The starting design was a nanobody that sat against an SMI1/KNR4 family protein from Campylobacterales, mainly through CDR2 and CDR3.

Target sequence: MRFMFVEHCEIKDILDLKLKQEVIDFLIKNNAGTPKNRELHINGRIYVFNNVLNFNPNSKYENVRDYIKNLKDILDNEIPFGRDGFGNIYLVDLDSCLVRFYEHESGNKIELLPFNSFVKLFRMDDDI

Starting nanobody: EVQLVESGGGVVQPGGSLRLSCAASGFTIDDYDLYWYRQAAGIERELIASIDYFGITNYVDSVKGRFTISRDNSENTMYLQMNSLRAEDTGLYYCASHDPRIFILFGSGNTYWGQGTLVTVSS

Here is the predicted structure of the unmutated complex.
């Protein structure tokens, strides 16, 4: 499955984020990219995934390091890695690799799936 | 100097259509994410549609299939085509823009806001 608008990102540029390898592999492959099918069905709810944030340190747009800085009071051993089209943020736990969804209007975090299960939702939409 | 100006609101019967426009001046919309919000009486302003600077669109369930957001960068204008209007669509409709080079978390973290245009759906 291929994401659209992917921007090249090098592993050396994100090592300081202390991500697990399975998370790194996905993010490098799909940096700043938009999945073809953006609607994820999880626990009876539809979640929109607009794009992976930009992990390049020099990015002008949607720079993950700006997100980390601005979300510091919200993040708890987590890295933001994606957004919907509505100001909400996908987070990954650095230790457990659980994916959480942060709803900015309510302030709630919703536990979704382990990262390796979460990313499989994009592969299942890759019909050729 | 910087403005977003909505137009196209009005009174329409249920099942009818309206097209809202959001004209920008003092900046160009090309690199901006753009949004439509609405506010019904007695409730908080809600985001209903977005279009990012690549042209990727997103909608809340209540308007999906009935409303279409679009942008025309050459006219520096965003649009909301509203079809199959219902009484619950009545409200004040705002356009907003946000520079994705600035952190865009928060519902009202948008860089520029319009003043609103009123849509009334009544029989």
């Amino acid at each position: 499955m291929r994401f659209m608008f992917v921007e090249h990102c090098e592993i050396k540029d994100i090592l300081d984020l202390k991500l697990k390898q399975e998370v790194i592999d996905f993010l490098i492959k799909n940096n700043a990219g938009t999945p073809k099918n953006r609607e994820l069905h999880i626990n009876g709810r539809i979640y929109v995934f607009n794009n992976v944030l930009n992990f390049n340190p020099n990015s002008k747009y949607e720079n993950v390091r700006d997100y980390i800085k601005n979300l510091k009071d919200i993040l708890d051993n987590e890295i933001p890695f994606g957004r919907d089209g509505f100001g909400n943020i996908y987070l990954v736990d650095l230790d457990s690799c659980l994916v959480r969804f942060y709803e900015h209007e309510s302030g709630n975090k919703i536990e979704l799936l382990p990262f390796n299960s979460f990313v499989k939702l994009f592969r299942m939409d890759d019909d050729i | 100097e910087v403005q977003l100006v909505e137009s196209g609101g009005g009174v329409v019967q249920p099942g009818g259509s309206l097209r809202l426009s959001c004209a920008a001046s003092g900046f160009t919309i090309d690199d901006y994410d753009l949004y439509w919000y609405r506010q019904a009486a007695g409730i908080e302003r809600e985001l209903i549609a977005s279009i990012d600077y690549f042209g990727i669109t997103n909608y809340v369930d209540s308007v999906k299939g009935r409303f279409t957001i679009s942008r025309d960068n050459s006219e520096n204008t965003m649009y909301l085509q509203m079809n199959s209007l219902r009484a619950e669509d009545t409200g004040l409709y705002y356009c907003a823009s946000h520079d994705p080079r600035i952190f865009i978390l928060f519902g009202s973290g948008n860089t520029y806001w319009g003043q609103g245009t009123l849509v009334t759906v009544s029989s």

The structures and binding outcomes here are all predictions, with no measurements behind them. Numbering runs sequentially along each chain and follows no antibody scheme.

CDR2 lay across target F5, R38, N50 and the loop carrying G85 and F86, while CDR3 reached target Y61 and the helix bearing Y67, N70 and L71. Binder D33 and K64 formed salt bridges with target R83 and E39, respectively.

## Design 1: N58H, R101W, L105V

With N58H, R101W and L105V, predicted affinity was far lower. In CDR2, N58 had hydrogen-bonded to target N50; in CDR3, R101 had rested on target K60 and Y61, and L105 on target L71, Y102 and H104. No reliable pose emerged to show which replacement hurt.

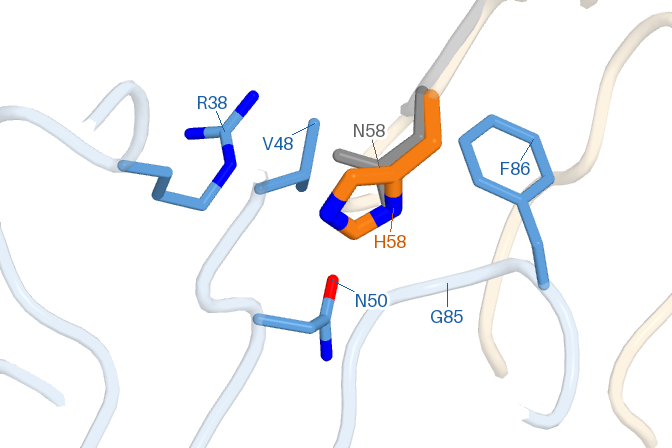
N58H overlaid on the earlier pose near target N50 and F86, with the old side chain gray, the new one orange and target residues blue. Only one of the repeated predictions is pictured each time, with dashes for its possible hydrogen bonds; a bond that most other predictions lack is treated as absent in the text.

## Design 2: F54R, P100Y, F103S

F54R, P100Y and F103S greatly increased predicted affinity and were carried forward. In CDR2, R54 kept the phenylalanine's contact with target F5 and added hydrogen bonds to target T34, N51 and the A32 backbone. These may have outweighed both its closeness to the positive target R83 and the helix packing lost with F103S. Binder Y100 traded contacts with target Y61 and E62 for a hydrogen bond to R83, which also gained a salt bridge from binder D52.

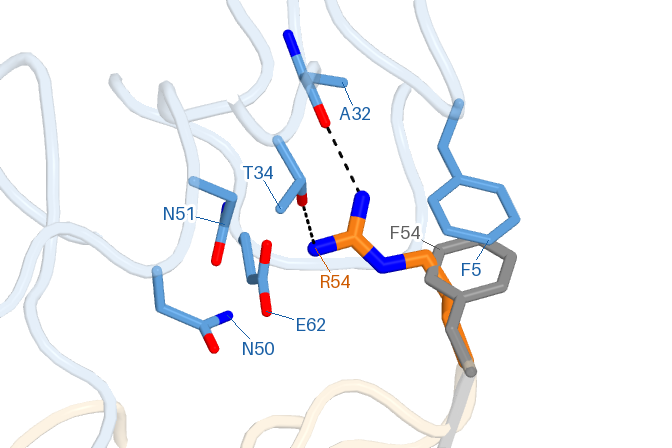
F54R beside target F5, A32, T34 and N51.

## Design 3: R54Q, Y59V, F106T

The design with R54Q, Y59V and F106T ranked worse. Q54 still touched target F5 but made none of arginine's hydrogen bonds, and T106 in CDR3 gave up the ring's packing against target F86, G87 and H104. Either loss could have mattered, whereas position 59 stayed peripheral.

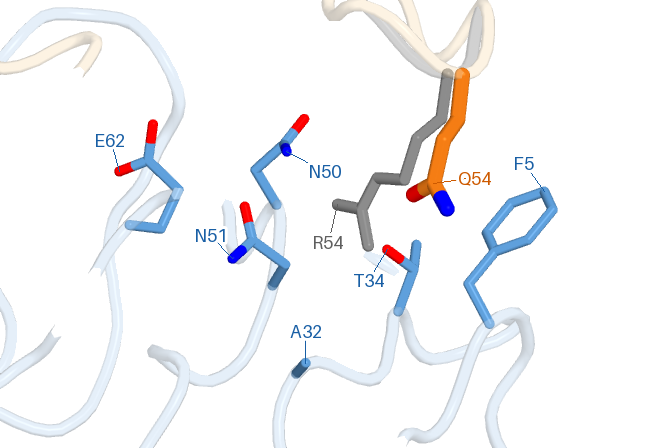
R54Q beside target F5, T34 and N51.

## Design 4: D33I, R54G, F106V

Predicted affinity decreased with D33I, R54G and F106V. Isoleucine in CDR1 could not keep the salt bridge to target R83, glycine left no side chain to reach target F5 or T34, and valine only grazed target N70, L71 and H104.

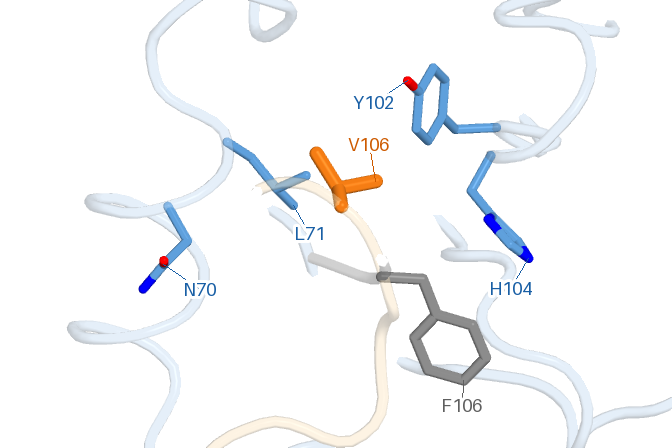
F106V near target L71 and H104, with the old binder overlaid on the new pose.

## Design 5: T57A, Y100A

T57A and Y100A were predicted to stabilize the complex, and both entered the working design. Binder position 57 bonded to target R38 through its backbone, which alanine preserved. A100 lost the hydrogen bond to target R83 but settled against target Y61, and binder R101 regained target K60 and Y61. The smaller residue may have let CDR3 sit closer.

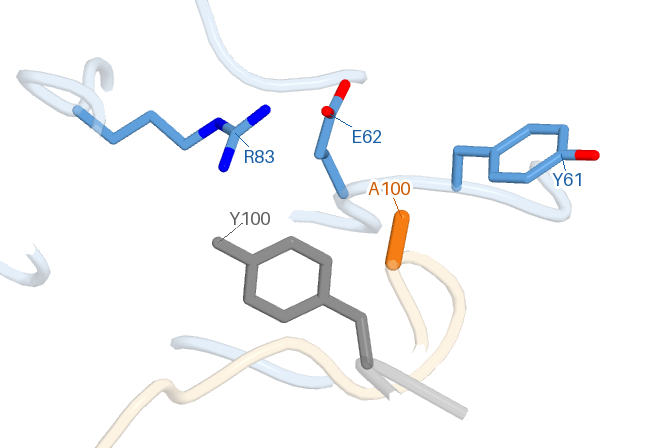
Y100A beside target Y61, E62 and R83.

## Design 6: I56L, N58T

I56L and N58T left predicted affinity about unchanged and were not kept. In CDR2, L56 lost target F5, while T58 lost the hydrogen bonds to target R38 and N50. New packing, of T58 on target G85 and binder V60 on target F86, may have compensated.

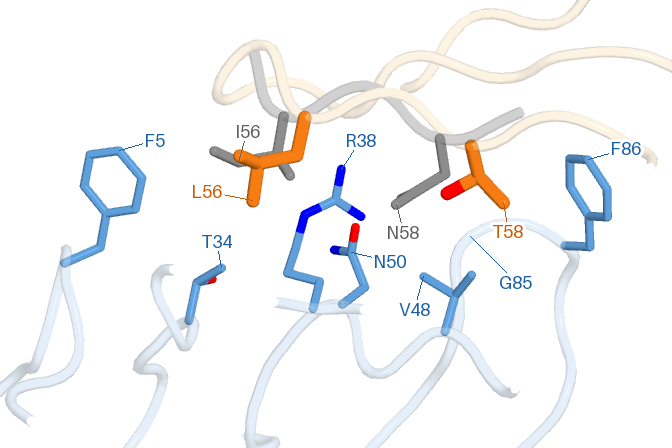
N58T and I56L near target F5, R38, N50 and F86.

## Design 7: Y53H, Y59T, S103Y, L105V

Predicted affinity was higher with Y53H, Y59T, S103Y and L105V, and this became the working design. In CDR2, H53 stayed against target Y61 and added a hydrogen bond to E62. Y103 laid a ring across target Y67, N70 and L71, with its backbone bonded to D66. These seemed the likelier contributors, since T59 hardly reached the target and V105 had no lasting contact, but none was tested alone.

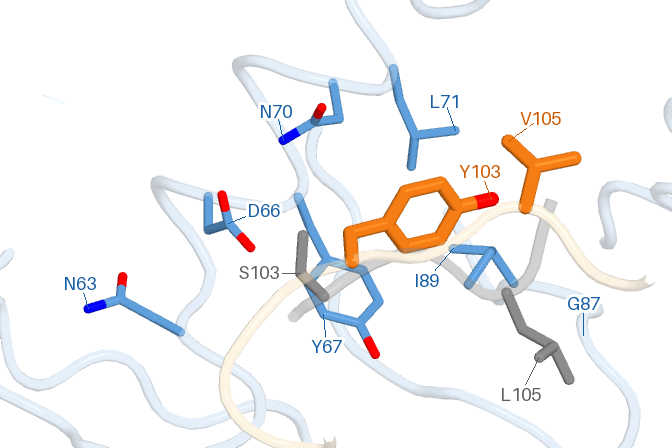
S103Y and L105V near target D66, Y67, N70 and L71.

## Design 8: S50T, D52S, N58V, R101I

Together, S50T, D52S, N58V and R101I ranked far worse. In CDR2, S50 had bonded to the target G85 backbone, D52 to target N50 and R83, and N58 to target R38 and N50. Disturbing this polar network along with R101's packing was plausibly too much, although the new pose was too uncertain to interpret.

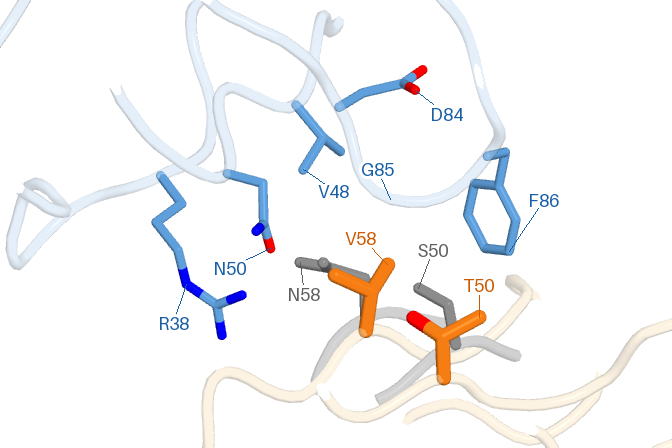
N58V and S50T near target R38, N50, G85 and F86.

## Design 9: H53Y, T59Y, I102F

H53Y, T59Y and I102F lowered predicted affinity. Y53 kept the packing on target Y61 but lacked the hydrogen bond to E62, and binder V60 slipped off target F86. Binder positions 59 and 102 remained marginal, which pointed tentatively to the value of histidine's bond.

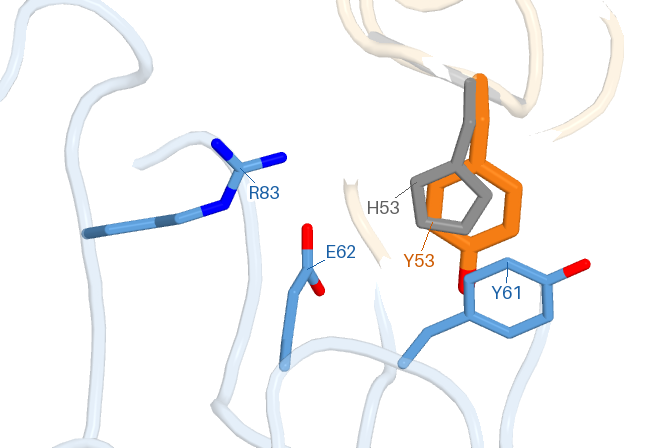
H53Y beside target Y61, E62 and R83.

## Design 10: S50L, H53F, R54S, I102R

S50L, H53F, R54S and I102R were predicted to destabilize the complex severely. The first three replaced CDR2 hydrogen-bond partners of target G85, E62, A32 and T34, and neither leucine nor phenylalanine can bond that way through its side chain. Without a dependable pose, the cause remained open.

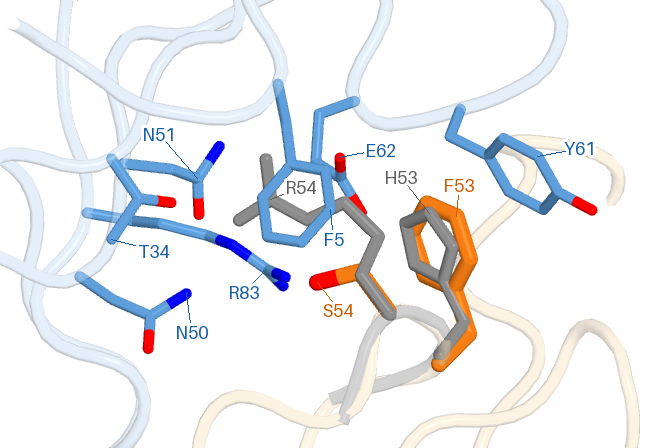
R54S and H53F overlaid on the earlier pose near target F5, T34, Y61 and E62.

## Design 11: N58D, Y103H

With N58D and Y103H, the design ranked worse. D58 gained a salt bridge to target R38 but lost target N50 and V48. H103 left target N70 and L71 to hydrogen-bond with D66 and the E62 backbone. The new polar contacts apparently did not repay what was given up.

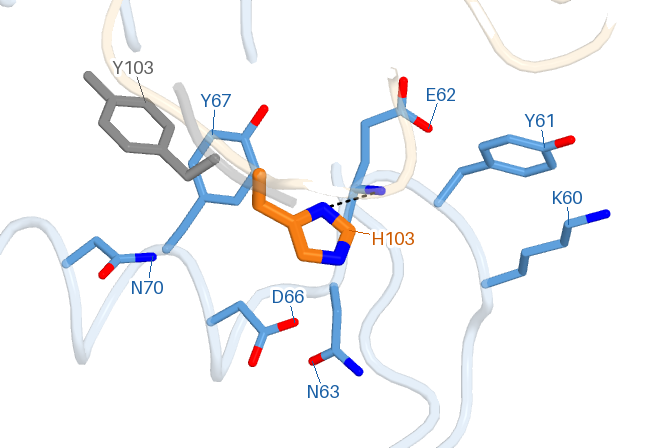
Y103H near target E62, D66, Y67 and N70.

## Design 12: I56L, Y103D

Predicted affinity was lower for I56L with Y103D. L56 retained isoleucine's contacts and added target N50, whereas D103 made no persistent contact. Aspartate was the likelier cause, since it removed the ring from the helix and may have been repelled by target D66.

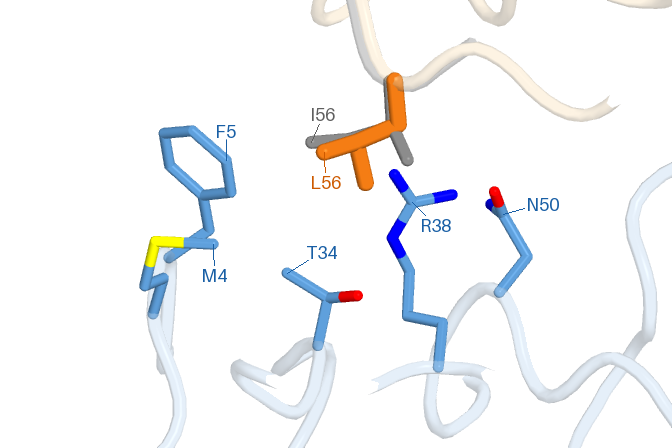
I56L beside target F5, T34, R38 and N50.

## Design 13: D52E, R101E

D52E and R101E decreased predicted affinity sharply. Their own contacts did not explain this: E52 still engaged target N50 and R83, and E101 added a salt bridge to target K60. The cost may have fallen on CDR1, where binder D31 lost target K60 and Y61, and binder D33 lost target R83.

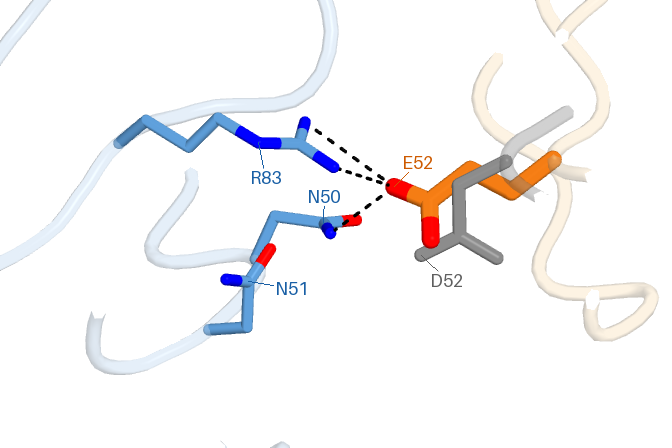
D52E beside target N50, N51 and R83.

## Design 14: R54Y, Y103I

The pair R54Y and Y103I ranked far worse. Y54 touched only target F5, as the original phenylalanine had, and I103 packed against target D66 and Y67 without reaching N70 or L71. Binder H53 also lost its bond to target E62, so both loops had thinner contacts.

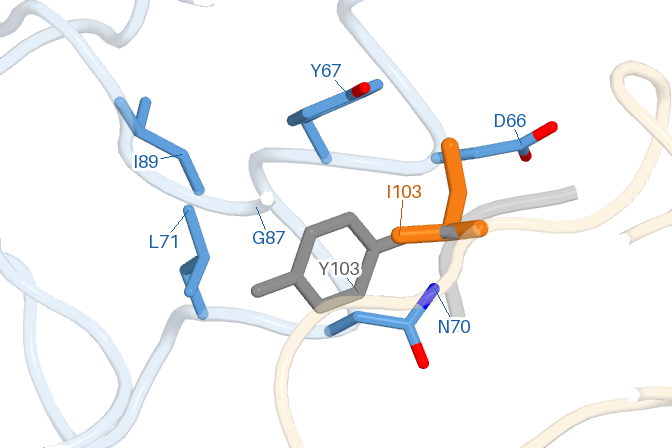
Y103I near target D66, Y67, N70 and L71.

## Design 15: D33S, A100R

Predicted affinity was much lower after D33S and A100R. Serine lost the salt bridge to target R83, and arginine lost alanine's contact with target Y61. The pose shifted and several CDR2 contacts disappeared, perhaps because the charge anchor was gone or the long arginine fitted poorly.

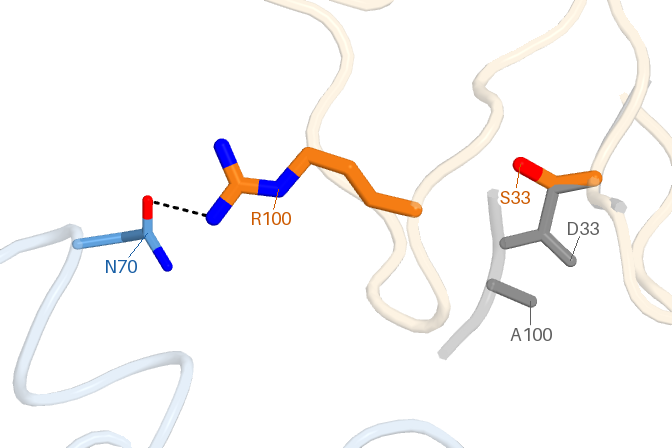
A100R and D33S with target N70, the old binder overlaid on the new pose.

## Design 16: D33Y, I56L, R101F

D33Y, I56L and R101F were predicted to destabilize the complex greatly. Y33 exchanged the salt bridge with target R83 for a hydrogen bond to E62, and L56 lost target R38. F101 moved from target K60 and Y61 to R83 and the F86 loop, where its new packing apparently could not make up the losses.

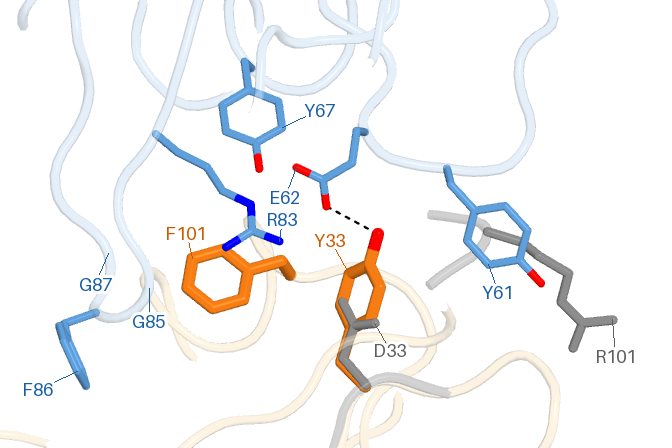
R101F and D33Y near target Y61, E62, R83 and F86, with the old binder overlaid on the new pose.

## Design 17: D52H, Y103K

A large decrease in predicted affinity followed D52H and Y103K. Lacking aspartate's negative charge, H52 left target N50 and R83 for E62. K103 merely brushed target D66 and N70, forming no salt bridge to replace the ring's packing.

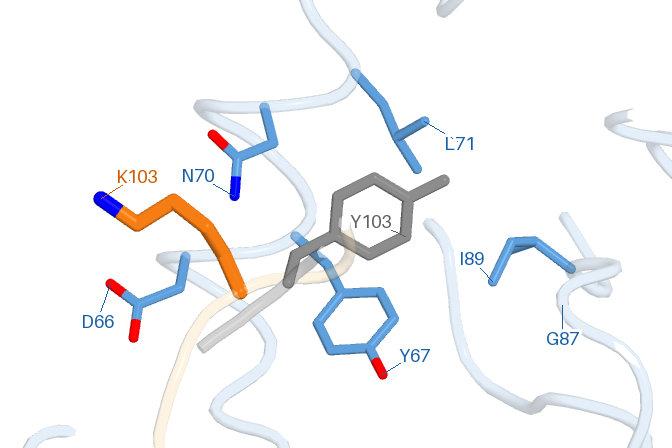
Y103K near target D66, Y67, N70 and L71.

## Design 18: I56Y, N58L

I56Y with N58L ranked far worse. Y56 lost target R38, and L58 packed broadly but could not hydrogen-bond to target R38 or N50. Design 6 had tolerated losing those bonds, so added bulk was a plausible culprit, especially as binder R54, V60 and F106 lost packing on target F5, F86 and G87, respectively.

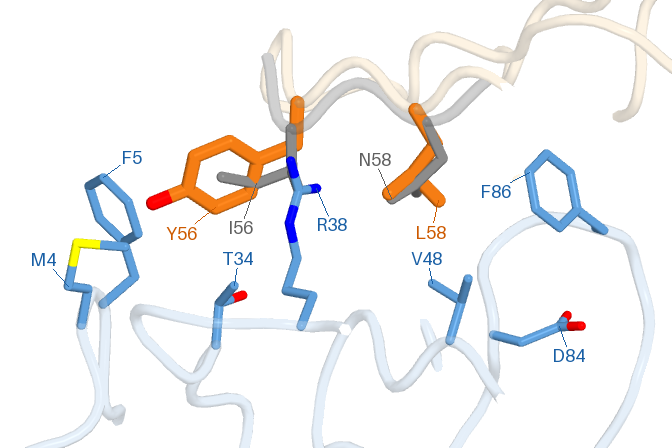
N58L and I56Y near target F5, T34, R38, V48 and F86.

## The resulting nanobody

Design 7 ranked best overall, with predicted affinity far higher than at the start. It carried Y53H, F54R, T57A, Y59T, P100A, F103Y and L105V.

Final sequence: EVQLVESGGGVVQPGGSLRLSCAASGFTIDDYDLYWYRQAAGIERELIASIDHRGIANTVDSVKGRFTISRDNSENTMYLQMNSLRAEDTGLYYCASHDARIYIVFGSGNTYWGQGTLVTVSS

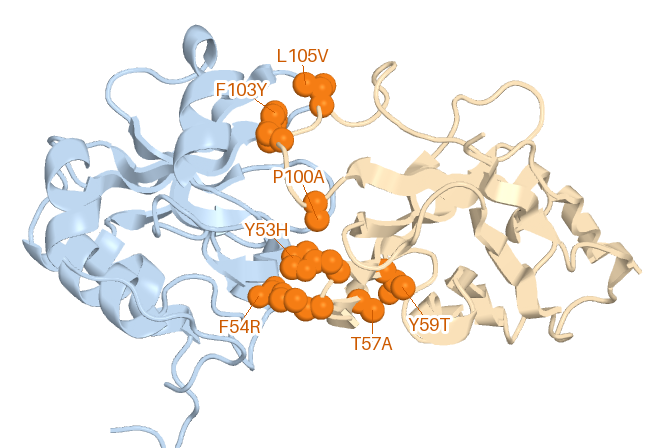
The whole final complex, with the target pale blue, the binder pale orange and side chains that differ from the start as orange spheres.

## What this target wants

The predictions favored a polar CDR2: a small S50 at the target G85 backbone, H53 spanning target Y61 and E62, and R54 combining packing on target F5 with hydrogen bonds to A32 and T34. Short acidic side chains at binder positions 33 and 52 paired with target R83. An aliphatic residue at 56 and a compact polar one at 58 suited the surface around target R38.

In CDR3, they favored a small residue at 100 and arginine at 101 against target Y61, tyrosine at 103 on the helix, and phenylalanine at 106 by target F86 and H104. Because replacements always came in groups, these preferences are inferences. On that basis, the things to avoid were disturbing the aspartates at target R83, giving up the hydrogen bonds of binder H53 and R54, crowding positions 56 and 58 together, and trading the CDR3 rings for smaller or charged side chains.